The starting design was a nanobody directed at a bacterial ATPase. It sat with its CDR3 loop along an exposed strand of the target, while CDR1, CDR2 and part of the framework covered a neighbouring helix. All structures and binding effects described here were computed, not measured.

Target sequence: MTIAIPIAEGRLAQHFGHCAQFAIISVDPDTKEILARTDVDAPPHQPGLLPQWLAVQGVTTVIAGGMGQRAQDIFHSEGIATLIGAPADTPERLVAAHLAGTLKLGDNVCDH

Starting nanobody: QVQLVESGGGLVQPGGSLRLSCAASGFSFSSSDYGFVGWFRQAPGQGLEAVAAISGKDNRTYYADSVKGRFTISRDNSKNTLYLQMNSLRAEDTAVYYCAAEVPDEDDPGRRSMYWGQGTLVTVSS

Folding the sequences together gives this model.
Amino acid sequence: MTIAIPIAEGRLAQHFGHCAQFAIISVDPDTKEILARTDVDAPPHQPGLLPQWLAVQGVTTVIAGGMGQRAQDIFHSEGIATLIGAPADTPERLVAAHLAGTLKLGDNVCDH
Amino acid sequence: QVQLVESGGGLVQPGGSLRLSCAASGFSFSSSDYGFVGWFRQAPGQGLEAVAAISGKDNRTYYADSVKGRFTISRDNSKNTLYLQMNSLRAEDTAVYYCAAEVPDEDDPGRRSMYWGQGTLVTVSS
Repeated sequence: MTIAIPIAEGRLAQHFGHCAQFAIISVDPDTKEILARTDVDAPPHQPGLLPQWLAVQGVTTVIAGGMGQRAQDIFHSEGIATLIGAPADTPERLVAAHLAGTLKLGDNVCDH
Repeated sequence: QVQLVESGGGLVQPGGSLRLSCAASGFSFSSSDYGFVGWFRQAPGQGLEAVAAISGKDNRTYYADSVKGRFTISRDNSKNTLYLQMNSLRAEDTAVYYCAAEVPDEDDPGRRSMYWGQGTLVTVSS
């Protein structure tokens, strides 16, 4: 299981499409342990490129603060689940909370 | 220094075939902890799109829906070379094709940097 989180200054970036980096976190699905984290630069900002670029990385889930429904649909077409409304926290805490079933998702920032 | 050098582009008729090559140096397909190696393309007046890739983590392949069944990505680890076999070519496959790789940064091993080749032009035209 591989989870991508947009990051700014060590924490989840609230706006998905304008972040400079992603934290790519590998997780053992049986033990629910974080195996590795690698930070990668975001690709060139173009419609539809980011879901493909994350798909080639083996990403299966994105955790984000806000993401429009069209962007979510494109991620889902690449087989990537979206968890929207996550708080600005460190990637490791967000992933740990998600795996524990305790991650609390708020409103999608892009719906307001 | 990571370098990616493409070759094999050219003019081909619809229904034809081409094989692209990308010689990689500065990292190793067999021993480096790279994110992926793959092919992207940019058609005239269009944005960049992913074509095919091989994951460095688990060797799984990715293909864009528009090329599935027609294109095959492969690599030869002994030559450190990535290939794209393109069959049943169509006019919409006309683009500059780029080899790309995400390779660990020497100065920051917790980070990967993106490297691109110069591109090779493929033209599919009668």

Residues are numbered sequentially along each chain, not by an antibody scheme. On the helix, binder F36, A53 and Y62 converged on target V56, while framework residues F40 and A50 rested on target L49 and Q52. Along the strand, binder G110 and R112 formed backbone hydrogen bonds with target D39. Each candidate carried one swap and was compared with the incumbent, the best design up to that point.

The first swap was R111S, in CDR3, where the arginine had formed a salt bridge with target D41. Our model estimated that it diminished binding. The candidate could not be placed reliably on the target, but a short, neutral serine probably could not replace the charge pairing.

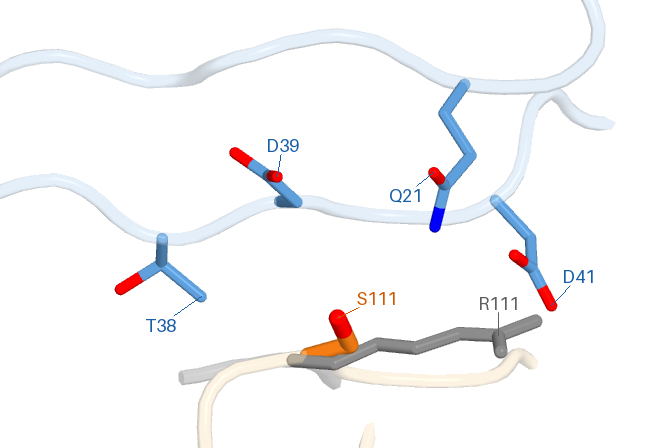
Binder swap R111S near target Q21, T38, D39 and D41, with the old side chain in gray, the new one in orange and target residues in blue. These views use one predicted model apiece and draw its polar contacts as dashes; the text counts only contacts that most of the models share.

In CDR2, Y62M replaced a tyrosine that lay against target A55, V56 and E78 and hydrogen-bonded to E78. There was reason to expect weaker binding. No dependable structure emerged, though methionine offers neither a flat ring nor a hydroxyl, and either loss may have mattered.

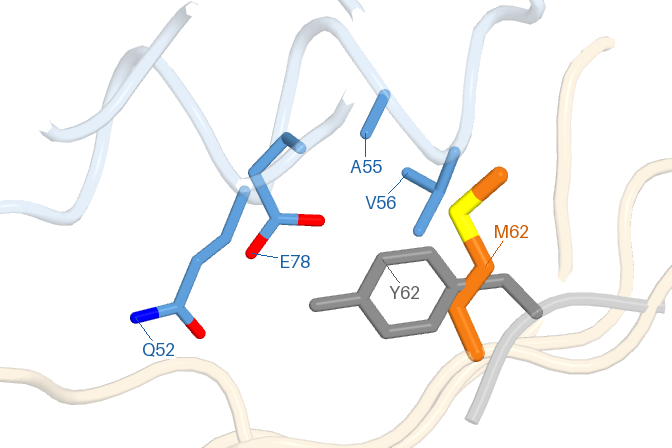
Binder swap Y62M, with target Q52, A55, V56 and E78.

M114Y put an aromatic ring in CDR3, where methionine had only grazed target W53. In the prediction, this seemed to hurt binding badly. The binding geometry was uncertain, so crowding by the rigid ring was only a possible explanation.

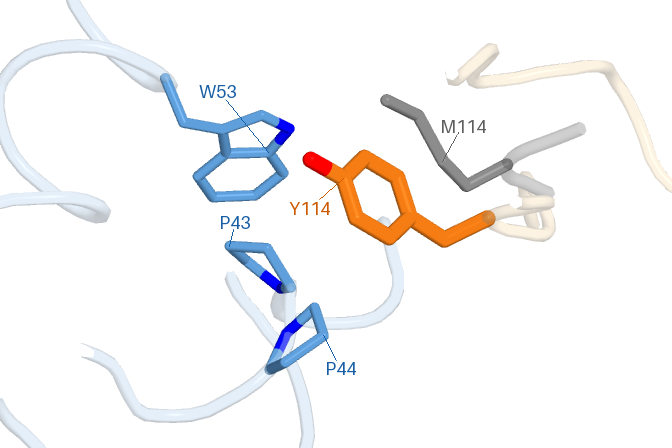
Binder swap M114Y, with target P43, P44 and W53.

G110F added a large side chain to a CDR3 glycine whose backbone paired with that of target D39. Under this swap the interface was predicted to strengthen, and the candidate became the incumbent. F110 kept the backbone bond and gained no steady contact, so the contacts did not explain the result. Phenylalanine is less flexible than glycine and may have helped hold the loop in its pairing shape.

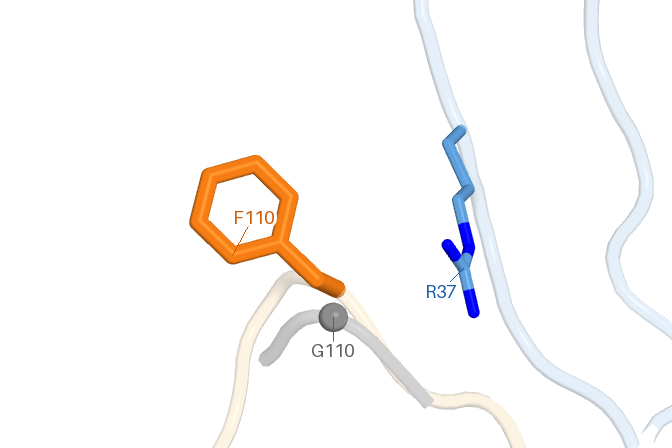
Binder swap G110F, with target R37.

Y62D placed an acid where the tyrosine had covered target A55 and V56 and hydrogen-bonded to E78. The model estimated that binding fell sharply, and it gave no trustworthy pose. Aspartate probably gave up the ring's packing while bringing a negative charge close to target E78.

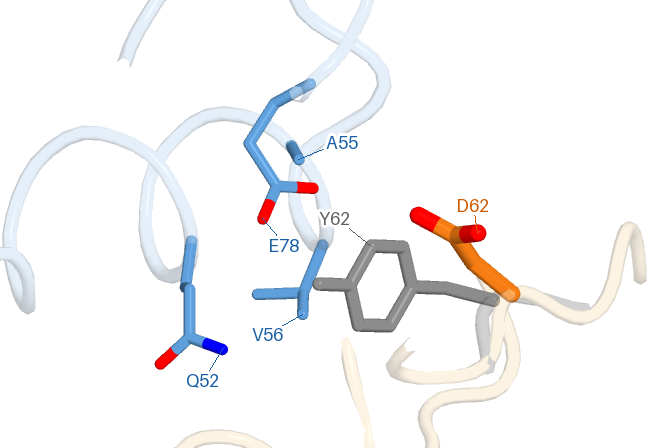
Binder swap Y62D, laid onto the earlier design's pose, with target Q52, A55, V56 and E78.

Y62T exchanged the same tyrosine, with the same contacts, for a small hydroxyl-bearing residue. Much weaker binding was to be expected, and again the pose was unresolved. Threonine holds its hydroxyl close to the backbone, so it likely could neither reach target E78 nor cover the helix.

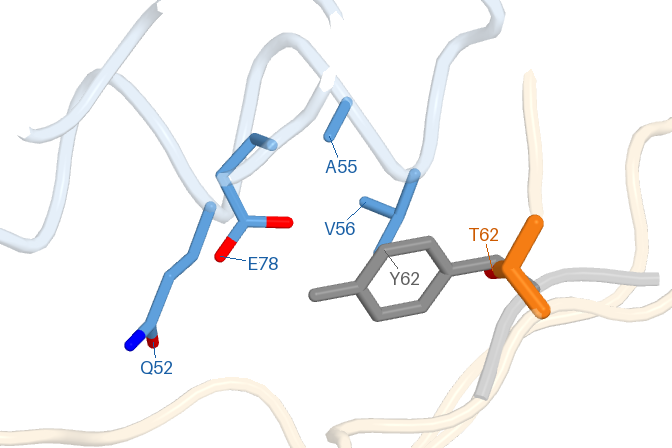
Binder swap Y62T, with target Q52, A55, V56 and E78.

E102Q neutralised a CDR3 glutamate that rested on target V40 and hydrogen-bonded to target Q57. By computation it seemed to help binding, and it was carried forward with F110. Glutamine made the same contacts. The likely benefit was the removal of negative charge near a strand bearing target D39 and D41.

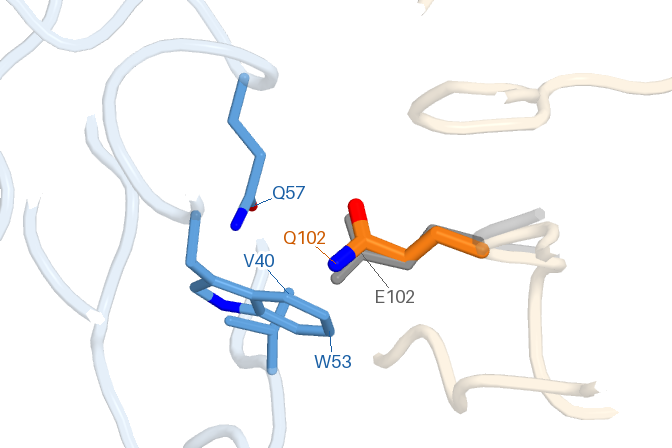
Binder swap E102Q, with target V40, W53 and Q57.

F110G restored glycine where the phenylalanine's backbone bonded to target D39. Under this swap the modelled interface became weaker, so F110 stayed. The backbone bond survived, which again suggested that the difference lay in something like loop flexibility.

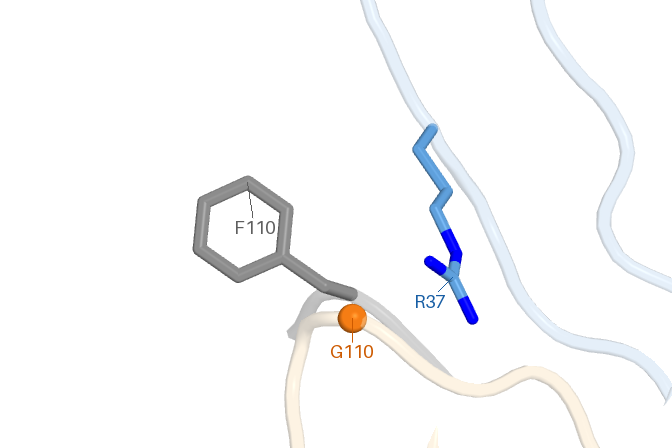
Binder swap F110G, with target R37.

A53V enlarged a CDR2 alanine that sat against target V56. Our model estimated that it greatly diminished binding. Valine still touched V56, but binder F36 lost its contact with that residue, and binder A50 lost both its packing and its backbone hydrogen bond with target Q52. Binder L48 and W116 now met target P44. The extra bulk apparently shifted the nanobody on the helix, at a cost the new contacts did not repay.

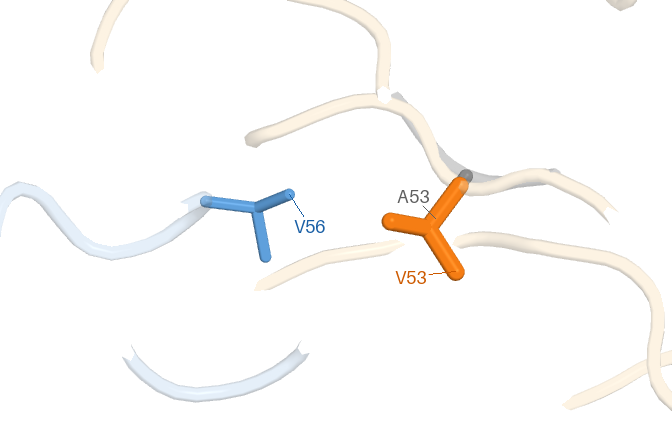
Binder swap A53V beside target V56, with the old binder laid onto the new pose.

S55R lengthened a CDR2 serine that had no consistent contact with the target. There was reason to expect stronger binding, and this candidate became the incumbent. The arginine lay across target V56, Q57 and G58 at the end of the helix, although binder K57 lost a hydrogen bond to target S26. No salt bridge appeared, so the gain plausibly came from reaching surface that serine could not.

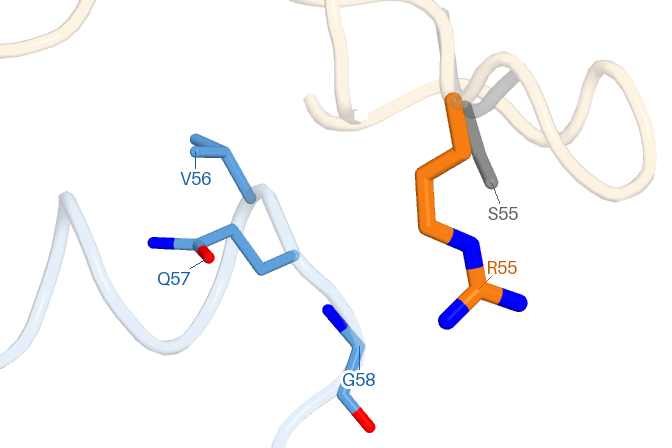
Binder swap S55R, with target V56, Q57 and G58.

Y62I put a branched hydrocarbon in place of the tyrosine, which touched target A55, V56 and E78 and hydrogen-bonded to the last. In the model it seemed to hurt binding severely. Isoleucine reached only V56, and binder R55 lost its own contact there. Taken with methionine, aspartate and threonine, this suggested that the site needed tyrosine's combination of reach, flat surface and polar tip.

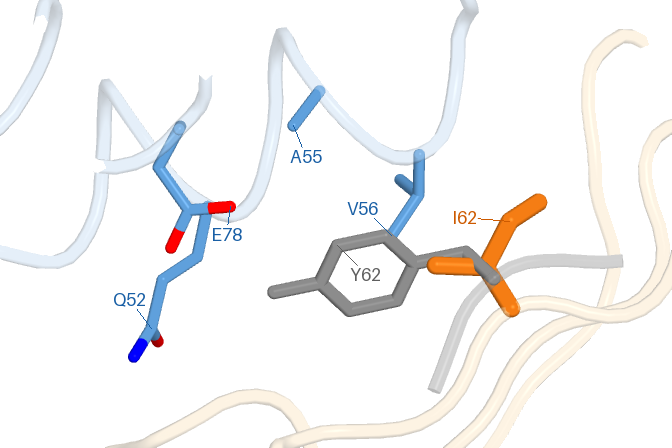
Binder swap Y62I, with target Q52, A55, V56 and E78.

In CDR1, F36W enlarged a ring nestled against target W53, V56 and Q57. Under this swap the interface was predicted to become far weaker. Tryptophan kept V56 and Q57 but lost W53, and binder R55 came away from target V56. The larger ring probably could not settle into the space that phenylalanine filled.

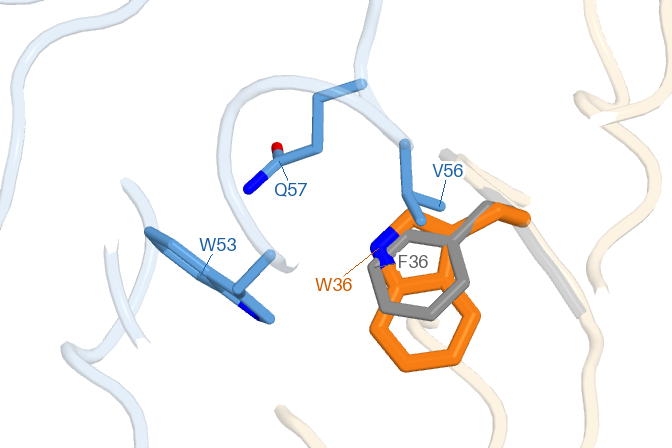
Binder swap F36W, with target W53, V56 and Q57.

M114N introduced a short amide where methionine had brushed target W53. The model estimated that it boosted binding, and the swap joined the incumbent. Asparagine hydrogen-bonded to the backbone of target D41 and settled against W53. A compact polar group seemed to suit this spot, where the target's main chain offered a bonding partner.

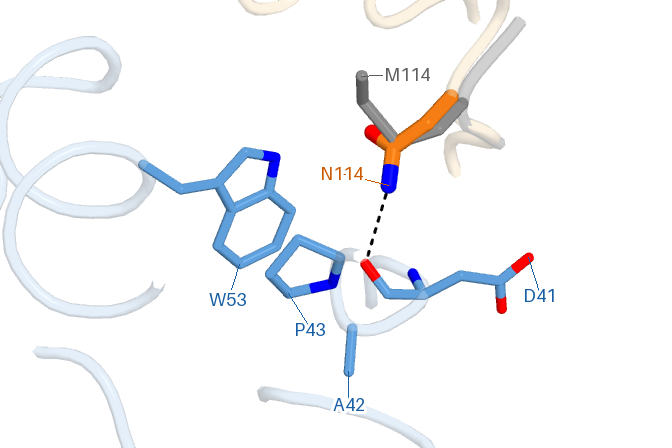
Binder swap M114N, with target D41, A42, P43 and W53.

Next door, S113P replaced a serine in only glancing contact with target D41. The calculation gave reason to expect much weaker binding. Proline likewise only skimmed D41, and binder W116 gained a contact with target P44, so the contacts left the loss unexplained. Proline restricts the backbone and removes its NH, which may have strained CDR3.

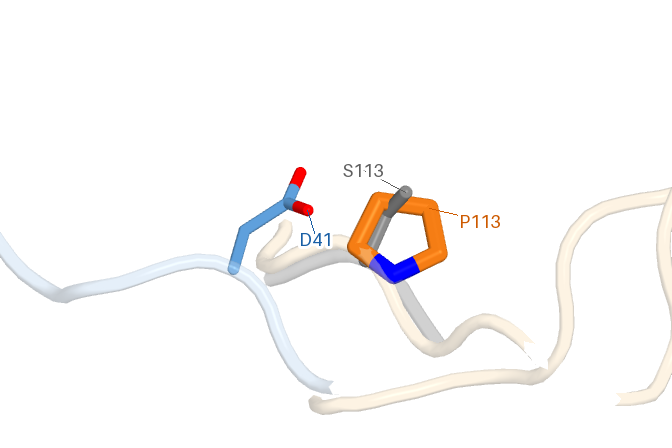
Binder swap S113P, with target D41.

N114L substituted a nonpolar residue of similar shape for the asparagine that bonded to target D41 and lay on W53. As modelled, it seemed to hurt binding, and N114 was kept. Leucine touched target P43 and bonded to D41 through its own backbone, while binder F40 gained contact with target W53. These additions apparently did not make up for the lost amide interactions.

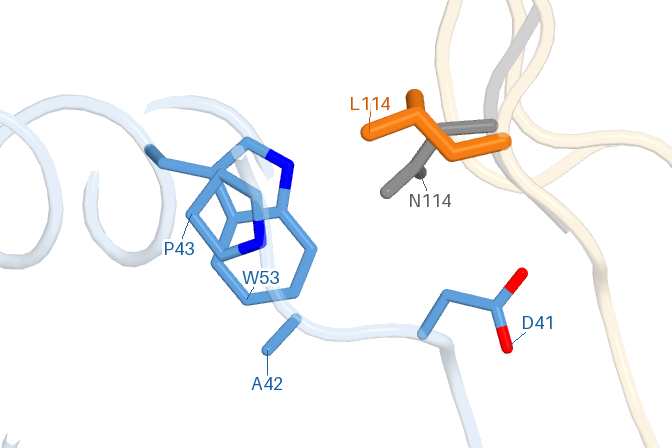
Binder swap N114L, with target D41, A42, P43 and W53.

Q102N shortened the glutamine that rested on target V40 and hydrogen-bonded to Q57. Under this swap the predicted interface was about as strong as before, and the incumbent stood. Asparagine only grazed target V40, W53 and Q57, while binder R112 picked up target V40 and binder W116 met target P44. Either those contacts compensated, or neutrality mattered more here than the hydrogen bond.

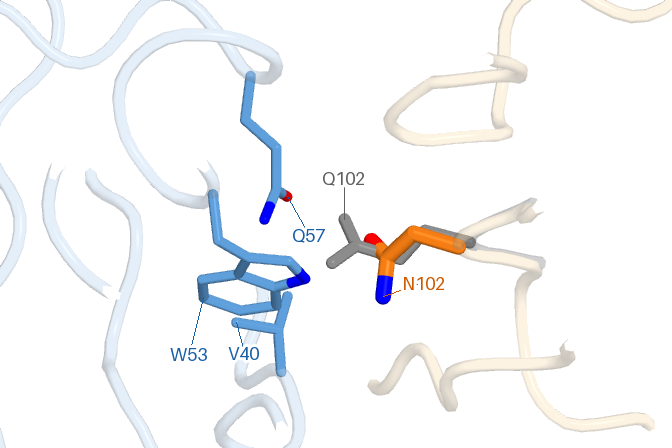
Binder swap Q102N, with target V40, W53 and Q57.

The best design of the series combined S55R, E102Q, G110F and M114N. It was predicted to bind far better than the starting nanobody, and its interface was modelled with confidence.

Final sequence: QVQLVESGGGLVQPGGSLRLSCAASGFSFSSSDYGFVGWFRQAPGQGLEAVAAIRGKDNRTYYADSVKGRFTISRDNSKNTLYLQMNSLRAEDTAVYYCAAQVPDEDDPFRRSNYWGQGTLVTVSS

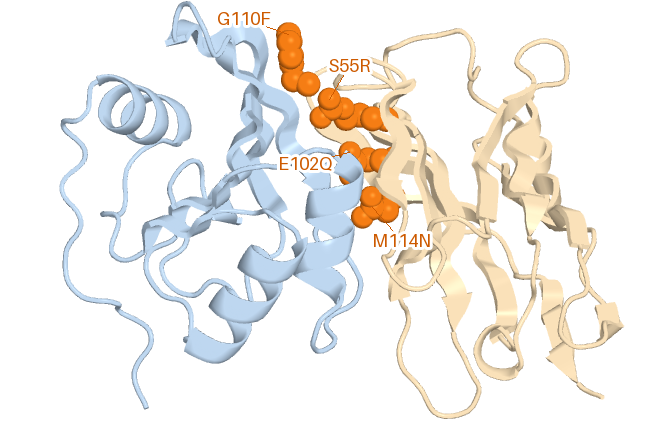
The whole final complex, with the target in pale blue, the binder in pale orange and the side chains that differ from the start as orange spheres.

The predictions favored a binder that fitted closely around the target's helix and paired with its strand. At the helix, that meant phenylalanine at binder position 36, a small alanine at 53 and tyrosine at 62, all gathered around target V56, with the tyrosine also bonding to target E78. A long arginine at binder position 55 extended the contact to target Q57 and G58.

Along the strand, they favored a neutral amide at binder position 102, phenylalanine over glycine at 110, and backbone pairing from 110 and 112 to target D39. Target D41 was best served by binder R111 at its charged side chain and binder N114 at its backbone. The changes to avoid, by these predictions, were extra bulk at binder positions 36 and 53, loss of Y62 or R111, an acid at 102, proline at 113, and a hydrophobic or aromatic side chain at 114.